Antibody Fv designs against a DUF2442 domain-containing protein

A tyrosine on one of the target's helices lay where two heavy-chain loops of the starting antibody Fv, CDR-H1 and CDR-H2, met the site. The target was a DUF2442 domain-containing protein, possibly just one domain of it. All structures and binding effects described here came from a prediction model, and none from a laboratory measurement.

Target sequence: MMKLLSCRFNMDTNRVEARFEDGTTLAIDCIAVENEYGNTPAQRAELDWLLYNKPLEYAQLVLGGEIEHYLSLGCDHGRLED

Starting Fv: VH: EVKLHQSGAELVNPGASVKISCKAPGYDVRRFYIEWVKQRPGHGLEWIGEIFAGLGKINYNEKFKDKATFTADTSSNTAYMQLSSLTSDDSAVYYCAKLLLGYWGQGTTVTVSS VL: DIELTQSPSSMYASLGERVTITCKASQDIDDYLNWFQQKPGKSPKTLIYHASNLFDGVPSRFSGSGSGQDYSLIISSLEFEDMGIYYCLQYADYPLTFGGGTKLELK

Backbone model:
């Protein structure tokens, strides 16, 4: 995968829009990610926190196939942080 | 000082509907889950469900899926719960909360008359 | 649904006493458990999140412990303001469920 330069979350489409070094772009369907990996309240909360606070990390984890492992570490950012 | 502000107490007839509002001044309603909780005297706390307006995602407790409807209005930054087909069992204090029940509204008392 | 069983359902304790309230889950909930306090006529207030983390602004005499299915809320030295009802909540799986509550009264 070409190196990821930037990301943003588009609230109007529910997609993370990723831009790469070669000028290509991808859109990640956040509803699909939630449906596949957000099976518990804790997992959904972490996915949502990443989406709004760390969209680049969200995209890297999803596109790199690491999101399931990340969620297994038991992080709990999304429901209790301001 | 994070506070959720709920609409006032409601006295309603059986079979009617009621709509409870929940605002979080200073916070965008799209950026966190709003949970709804029921408390009857002597019955403890029951989770009704939640809405994440940013993704349009709603999760209902199966027990309440035919009773409660969640909406949010991003232009007024307000979440709502509508309770339908009210009976005496629906008389309770209803809370909204955010951040996994970390911050709670003041509660809205609903009384269903006979 | 994951059932949470709190013990005791009510208790009396003296000022300065160490108080322990337990919450037992019907299955492993992997520390996805919060503790709340509710005083008469008021909304619940979060004390502990993720089994053992003290919520901001909560006095250090409160602590949480446990793992798996067995969790405890501990008040190291009871103060008058600690009277009320205590609830646990699990968020390991849907639906979110509360324990039945523990009423704490001054002896």
């Amino acid at each position: 995968m070409m190196k990821l330069l930037s990301c943003r979350f588009n609230m109007d489409t529910n997609r993370v829009e990723a831009r790469f070094e070669d000028g290509t772009t991808l859109a990640i369907d956040c509803i699909a990610v939630e449906n596949e990996y957000g099976n518990t309240p804790a997992q959904r909360a972490e996915l949502d926190w990443l989406l709004y606070n760390k969209p680049l990390e969200y995209a890297q984890l999803v596109l790199g196939g690491e999101i399931e492992h990340y969620l297994s570490l038991g992080c709990d950012h999304g429901r209790l942080e301001d | 000082e994070v506070k959720l502000h709920q609409s006032g107490a409601e006295l309603v007839n059986p079979g009617a509907s009621v709509k409870i509002s929940c605002k979080a001044p200073g916070y965008d309603v799209r950026r966190f889950y709003i949970e709804w909780v029921k408390q009857r005297p002597g019955h403890g706390l029951e989770w009704i469900g939640e809405i994440f307006a940013g993704l349009g995602k709603i999760n209902y407790n199966e027990k309440f899926k035919d009773k409660a409807t969640f909406t949010a209005d991003t232009s007024s930054n307000t979440a709502y719960m509508q309770l339908s087909s009210l009976t005496s069992d629906d008389s309770a204090v209803y809370y909204c909360a955010k951040l996994l029940l970390g911050y709670w509204g003041q509660g809205t008392t609903v009384t269903v008359s006979s | 649904d994951i059932e949470l069983t709190q013990s005791p359902s009510s208790m009396y304790a003296s000022l300065g006493e160490r108080v322990t309230i337990t919450c037992k889950a019907s299955q492993d909930i992997d520390d996805y458990l919060n503790w709340f306090q509710q005083k008469p006529g008021k909304s619940p207030k979060t004390l502990i999140y993720h089994a053992s983390n003290l919520f901001d602004g909560v006095p250090s005499r409160f602590s949480g412990s446990g793992s798996g299915q067995d969790y405890s809320l501990i008040i190291s030295s009871l103060e008058f303001e600690d009277m009320g009802i205590y609830y646990c909540l699990q968020y390991a799986d849907y639906p979110l469920t509360f324990g039945g509550g523990t009423k704490l009264e001054l002896k």

Binder residues carry the prefix H: (heavy chain) or L: (light chain), and unprefixed residues belong to the target. Numbering is sequential along each chain and follows no antibody scheme. Each mutant was built on and compared with the template, the best design up to that point.

H:R31F replaced a CDR-H1 arginine that lay against that tyrosine, Tyr52, and hydrogen-bonded to its backbone. Scored against the target, the mutant showed a large loss in predicted affinity and was set aside. It could not be placed reliably on the target. A phenyl ring cannot donate a hydrogen bond, so the loss of that polar anchor was a likely cause.

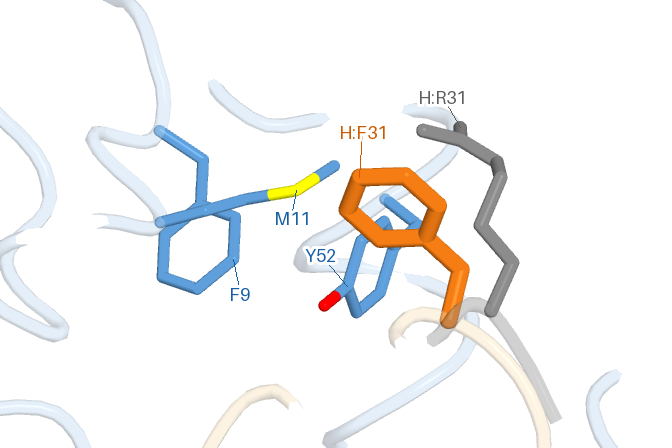
H:R31F laid onto the template's pose near Phe9, Met11 and Tyr52, with the old side chain gray, the new one orange and target residues blue. The close-ups each come from a single predicted structure, whose polar contacts are dashed; the description keeps to bonds found in a majority of the models.

H:L101E and L:Y91L changed both CDR3 loops. H:Leu101 had no stable contact, while L:Tyr91 rested on Ala42. Due to the pair, the predicted interaction was reinforced, and this mutant became the template. H:Glu101 hydrogen-bonded to His77 and touched Gly78, and L:Leu91 formed a backbone-to-backbone hydrogen bond with Ala42. The Fv shifted, giving H:Arg31 hydrogen bonds to Asn53 and taking H:Tyr33 off Arg44. The new polar contacts probably helped, though neither substitution was tested alone.

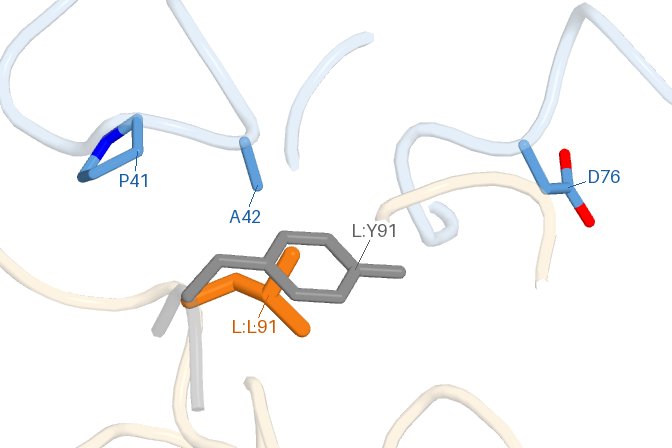
L:Y91L with Pro41, Ala42 and Asp76.

H:G54R put a long, charged side chain on a CDR-H2 glycine that only grazed Met11 and Tyr52. It was worth noting because it greatly impaired predicted binding. No dependable pose emerged. The loop may have had no room for a side chain there, or may have needed a backbone conformation that glycine adopts easily.

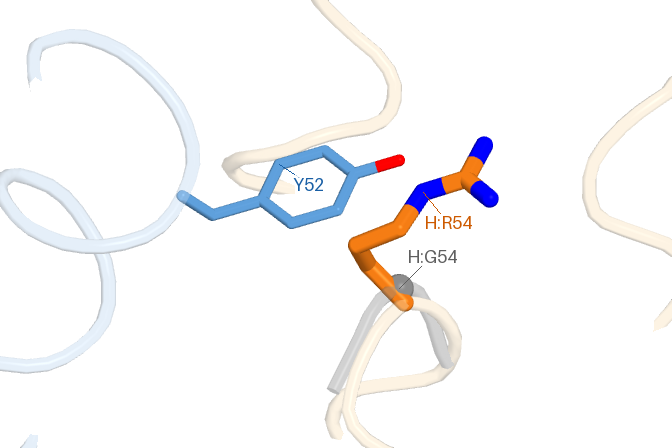
H:G54R laid onto the template's pose beside Tyr52.

H:G54Y changed the same glycine, together with H:Y103R at a CDR-H3 tyrosine that brushed Asp82. Against the target, this mutant showed a steep fall in computed affinity. Its placement was again uncertain. The result fitted a need for glycine at H:54, although H:Y103R could have contributed.

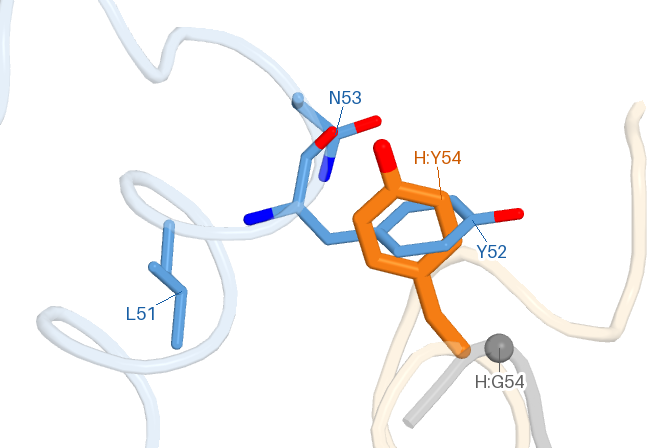
H:G54Y laid onto the template's pose near Leu51, Tyr52 and Asn53.

H:Y33H and H:E101L came next. H:Tyr33 sat against Ala45 and Asp48 and hydrogen-bonded to the latter, while H:Glu101 held His77. With these substitutions, the modelled interaction was badly undermined. H:His33 kept the Asp48 bond but traded Ala45 for Arg44, and H:Leu101 met Arg79 and Leu80 instead of His77. In the shifted pose, H:Arg31 lost its backbone hydrogen bond with Asn53 and H:Phe52 left Trp49. Undoing several of the earlier gains probably mattered, but the blame could not be divided.

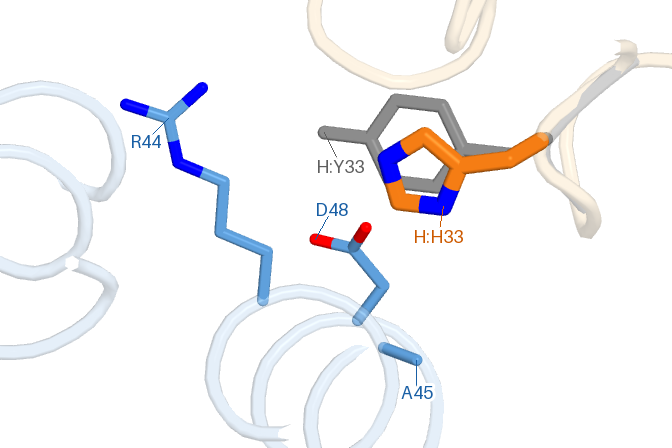
H:Y33H with Arg44, Ala45 and Asp48, the template laid onto the mutant's pose.

H:R30V shortened a CDR-H1 arginine that by now made only glancing contact with Tyr52. The substitution was of interest because it improved predicted binding, and it joined the template. Valine touched Tyr52 just as lightly, and H:Arg31 lost some packing against Asn53, so the contacts did not explain the gain.

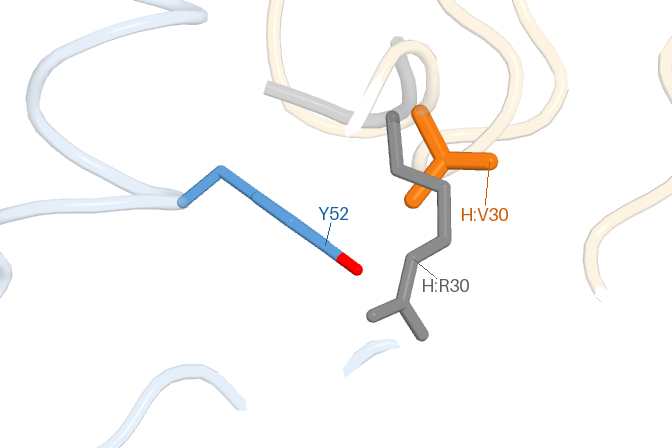
H:R30V beside Tyr52.

L:Y32V removed a CDR-L1 ring that covered Thr40, Ala42 and Gln43 and hydrogen-bonded to Gln43. The mutant showed a loss in predicted affinity and was not kept. Valine only just reached Ala42. A short, branched side chain was probably unable to span the start of this helix as the ring had.

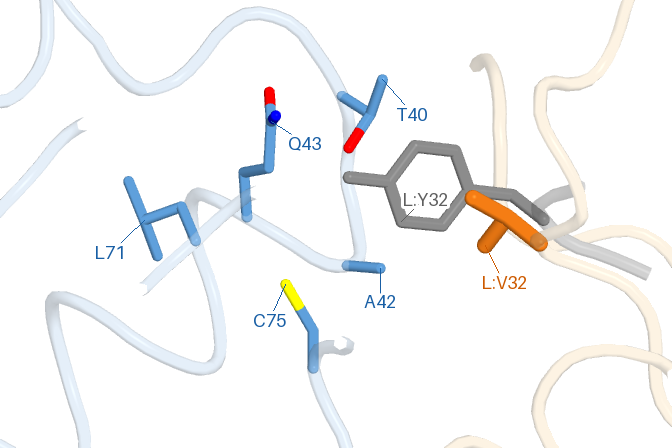
L:Y32V with Thr40, Ala42, Gln43, Leu71 and Cys75.

L:Y94F took the hydroxyl off a CDR-L3 tyrosine that leaned on Pro41. Due to this small change, the predicted interaction was severely weakened. Phenylalanine still met Pro41 and also reached Arg44, while elsewhere the salt bridge between L:Asp56 and Arg79 disappeared. The hydroxyl had bonded to Arg44 in the starting design but had no such partner in the template, so the contacts left the size of the loss unexplained.

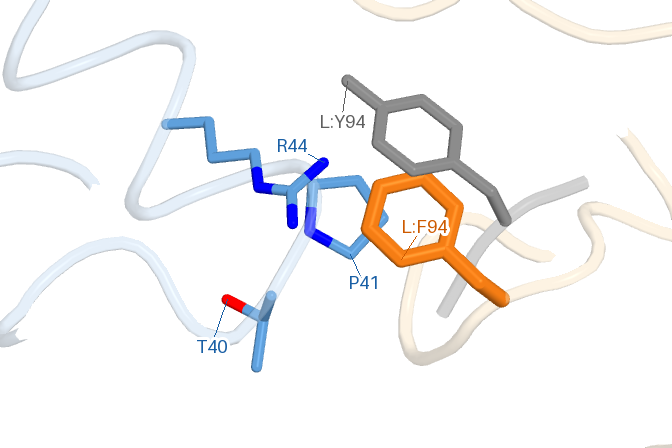
L:Y94F with Thr40, Pro41 and Arg44.

L:L91Y and L:Y94W enlarged the CDR-L3 residues that bonded to the Ala42 backbone and touched Pro41, respectively. The pair deserved a look because it sharply impaired modelled binding. L:Trp94 spread over Asn39, Thr40, Pro41 and Arg44, but L:Tyr91 touched Ala42 without the backbone bond. The Fv moved, breaking the H:Arg31 bonds to Asn53 and the H:Phe52 contact with Trp49. Extra bulk on the light-chain side seemed to cost the heavy chain its fit.

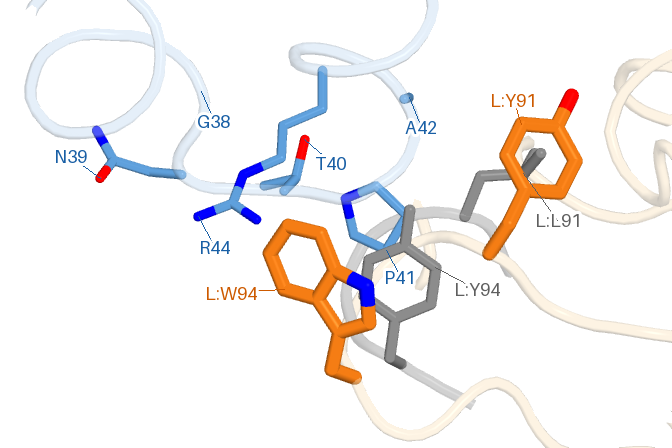
L:Y94W and L:L91Y with Asn39, Thr40, Pro41, Ala42 and Arg44.

L:Y94V and L:L96T shrank two residues that both lay against Pro41. Scored against the target, the mutant suffered a large drop in expected affinity. The model found no trustworthy pose. Proline rings sit well against aromatic and aliphatic side chains, and the smaller pair probably offered too little of that surface.

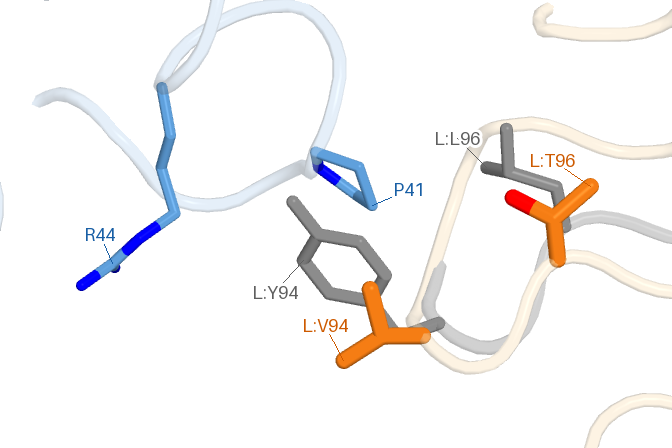
L:Y94V and L:L96T with Pro41 and Arg44.

H:G54F, L:Y32L and L:A92I altered the glycine near Met11 and Tyr52, the ring over Thr40, Ala42 and Gln43, and an alanine that skimmed Asn39, Thr40 and Pro41. Together they greatly undermined the predicted interaction. The complex could not be modelled with confidence. Filling H:54 and removing the L:32 ring had each been unfavorable alone, so little could be inferred about L:A92I.

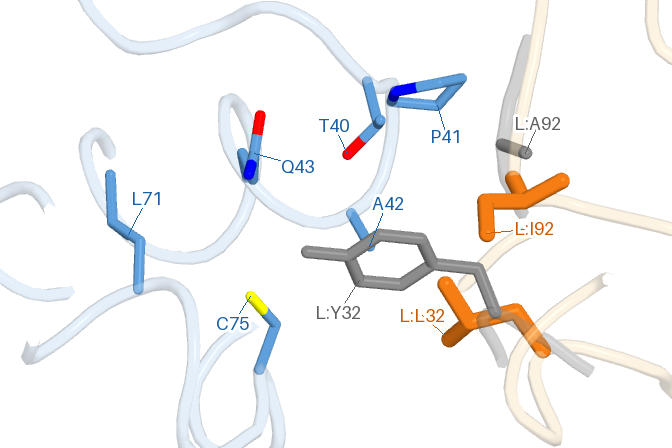
L:Y32L and L:A92I with Thr40, Pro41, Ala42 and Gln43.

H:F32W enlarged a residue in faint contact with Trp49, and H:L55N replaced a leucine nestled among Phe9, Asp48, Leu51 and Tyr52. This mutant was notable because its predicted binding was far poorer. H:Trp32 reached Trp49 and His77, but H:Asn55 kept only a slight touch on Asp48. L:Tyr49 also lost Asp76, and L:Leu91 lost its Ala42 bond. A polar amide probably suited the largely hydrophobic patch poorly, though the tryptophan may have shared the blame.

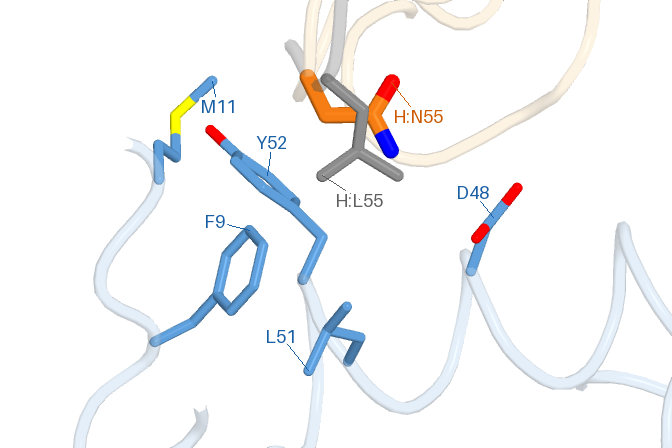
H:L55N with Phe9, Met11, Asp48, Leu51 and Tyr52.

H:Y33W, H:L100F and L:Y49S changed the tyrosine on Ala45 and Asp48, a CDR-H3 leucine on Ala42 and Ala45, and a framework tyrosine that bonded to Asp76 and touched Arg79. The mutant showed a large loss in computed affinity. In a shifted pose, H:Trp33 bonded to Glu34 instead of Asp48, H:Phe100 met Pro41, Arg44 and Ala45, and L:Ser49 had no lasting contact. H:Leu55 also left Leu51. The larger rings may have displaced the Fv along the helix, while serine looked too short to reach Asp76.

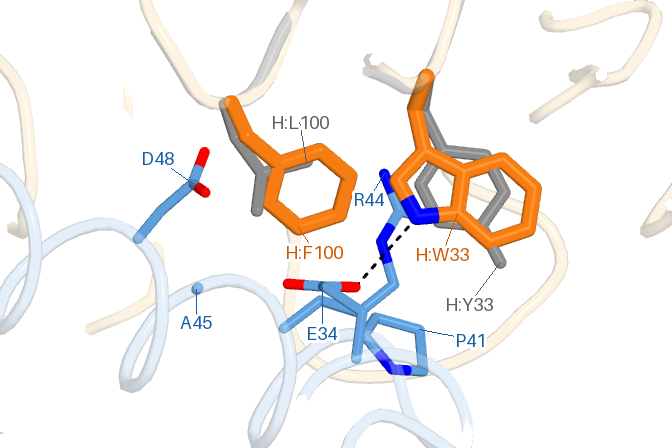
H:L100F and H:Y33W with Glu34, Pro41, Arg44, Ala45 and Asp48, the template laid onto the mutant's pose.

H:F52L replaced a CDR-H2 ring seated against Asp48, Trp49 and Tyr52. Due to this substitution, the modelled interaction was heavily undermined. No reliable pose remained. Leucine is also hydrophobic, which suggested that the target's aromatic pair needed the size and flat face of a ring.

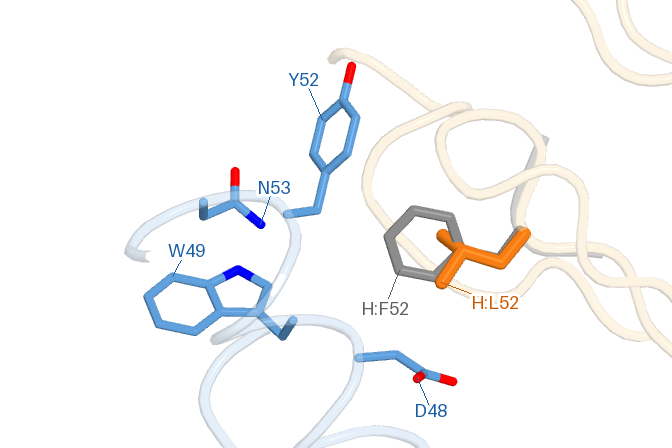
H:F52L with Asp48, Trp49, Tyr52 and Asn53.

H:V30W, H:R31I and H:K57R were combined. The valine grazed Tyr52, the arginine lay on Tyr52 and bonded to Asn53, and the lysine formed salt bridges with Glu34 and Asp48. The set merited attention because it strongly impaired predicted binding. H:Trp30 reached Met11, and H:Ile31 kept Tyr52 but not Asn53. H:Arg57 touched Glu34 and bonded to Asn35, but lacked the salt bridges and sat near the like-charged Arg44. The shift also pulled H:Tyr33 off Asp48. Lost polar anchors and charge repulsion were both plausible causes.

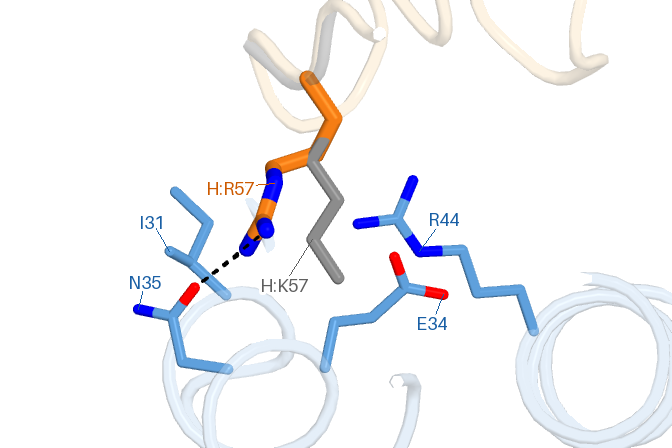
H:K57R with Ile31, Glu34, Asn35 and Arg44, the template laid onto the mutant's pose.

L:Y94G removed the whole side chain that leaned on Pro41. Against the target, the mutant showed a large decline in predicted affinity. Glycine scarcely met the proline. Lost packing probably contributed, but since phenylalanine had also fared badly, the position seemed to favor tyrosine specifically.

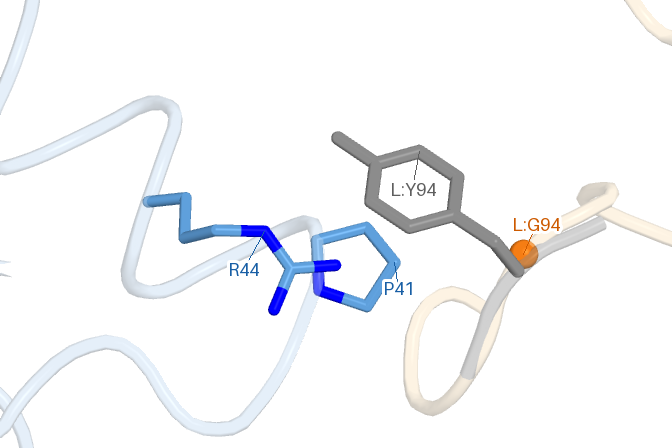
L:Y94G with Pro41 and Arg44.

H:Y27K, L:Y32I and L:L91R replaced a tyrosine that brushed Asp82, the ring over Thr40, Ala42 and Gln43, and the leucine bonded to the Ala42 backbone. With this set, the expected interaction was much weakened. H:Lys27 found no steady partner, L:Ile32 kept only Thr40, and L:Arg91 retained the backbone bond. H:Leu100 lost Ala42 and L:Asp56 lost Arg79, despite small packing gains in CDR-H1. Reduced coverage around Ala42 was one likely factor.

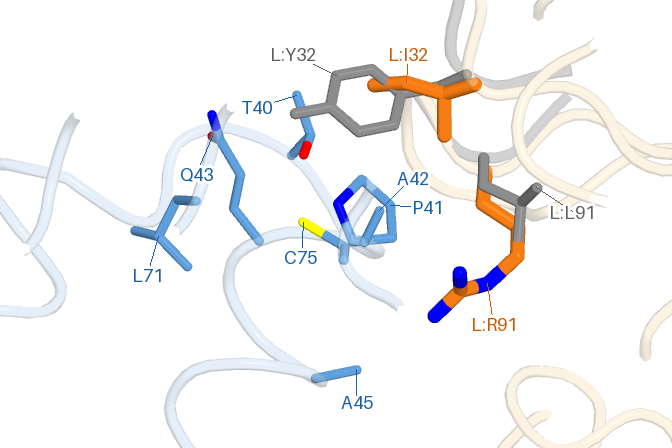
L:Y32I and L:L91R with Thr40, Pro41, Ala42, Gln43 and Ala45.

H:L99I, L:Y32F and L:D56L changed a CDR-H3 leucine with no stable contact, the tyrosine on Thr40, Ala42 and Gln43, and the CDR-L2 aspartate paired with Arg79. This mutant was worth a look because it improved predicted binding, and it became the template. L:Phe32 kept the packing without the Gln43 hydrogen bond, while H:Ile99 and L:Leu56 made no steady contact. That bond and the salt bridge were apparently dispensable, but the contacts did not reveal the source of the gain.

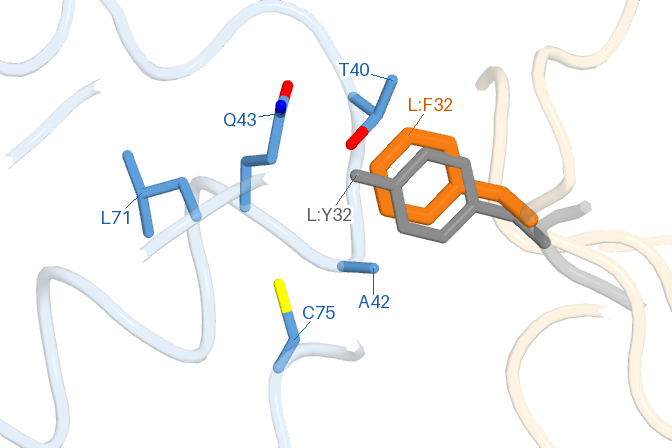
L:Y32F with Thr40, Ala42, Gln43, Leu71 and Cys75.

That mutant was the best design overall, carrying H:R30V, H:L99I, H:L101E, L:Y32F, L:D56L and L:Y91L. Its interface was modelled with confidence, and it was predicted to bind far better than the starting Fv.

Final Fv: VH: EVKLHQSGAELVNPGASVKISCKAPGYDVVRFYIEWVKQRPGHGLEWIGEIFAGLGKINYNEKFKDKATFTADTSSNTAYMQLSSLTSDDSAVYYCAKILEGYWGQGTTVTVSS VL: DIELTQSPSSMYASLGERVTITCKASQDIDDFLNWFQQKPGKSPKTLIYHASNLFLGVPSRFSGSGSGQDYSLIISSLEFEDMGIYYCLQLADYPLTFGGGTKLELK

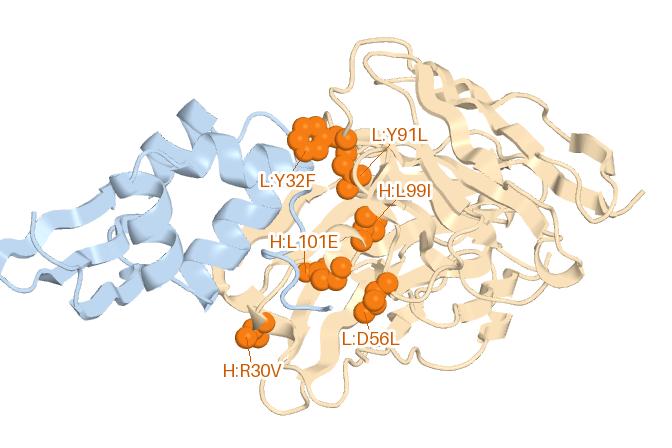
The final complex, with the target pale blue, the binder pale orange and the side chains that differ from the start as orange spheres.

The predictions favored a binder that covered the helix from Pro41 to Asn53. At its Tyr52 end, they favored an aromatic ring at H:52 against Trp49 and Tyr52, and arginine at H:31 for hydrogen bonds to Asn53. At the Pro41 end, they favored tyrosine at L:94 and an aromatic ring, with or without a hydroxyl, at L:32.

Other preferences rested on combined substitutions and were less certain. These were leucine at H:55 for the Phe9 and Leu51 patch, lysine at H:57 for Glu34 and Asp48, and tyrosine at H:33 for Asp48. Leucines at H:100, L:91 and L:96 suited the surface around Pro41, Ala42 and Ala45, while glutamate at H:101 and tyrosine at L:49 supplied hydrogen bonds to the loop carrying Asp76, His77 and Arg79.

The predictions argued against replacing the glycine at H:54 with a bulky residue, swapping the H:52 or L:32 rings for aliphatic side chains, and making any of the tested changes at L:94. Larger side chains that won new contacts were also disfavored when the accompanying shift broke the polar anchors at Asp48 or Asn53.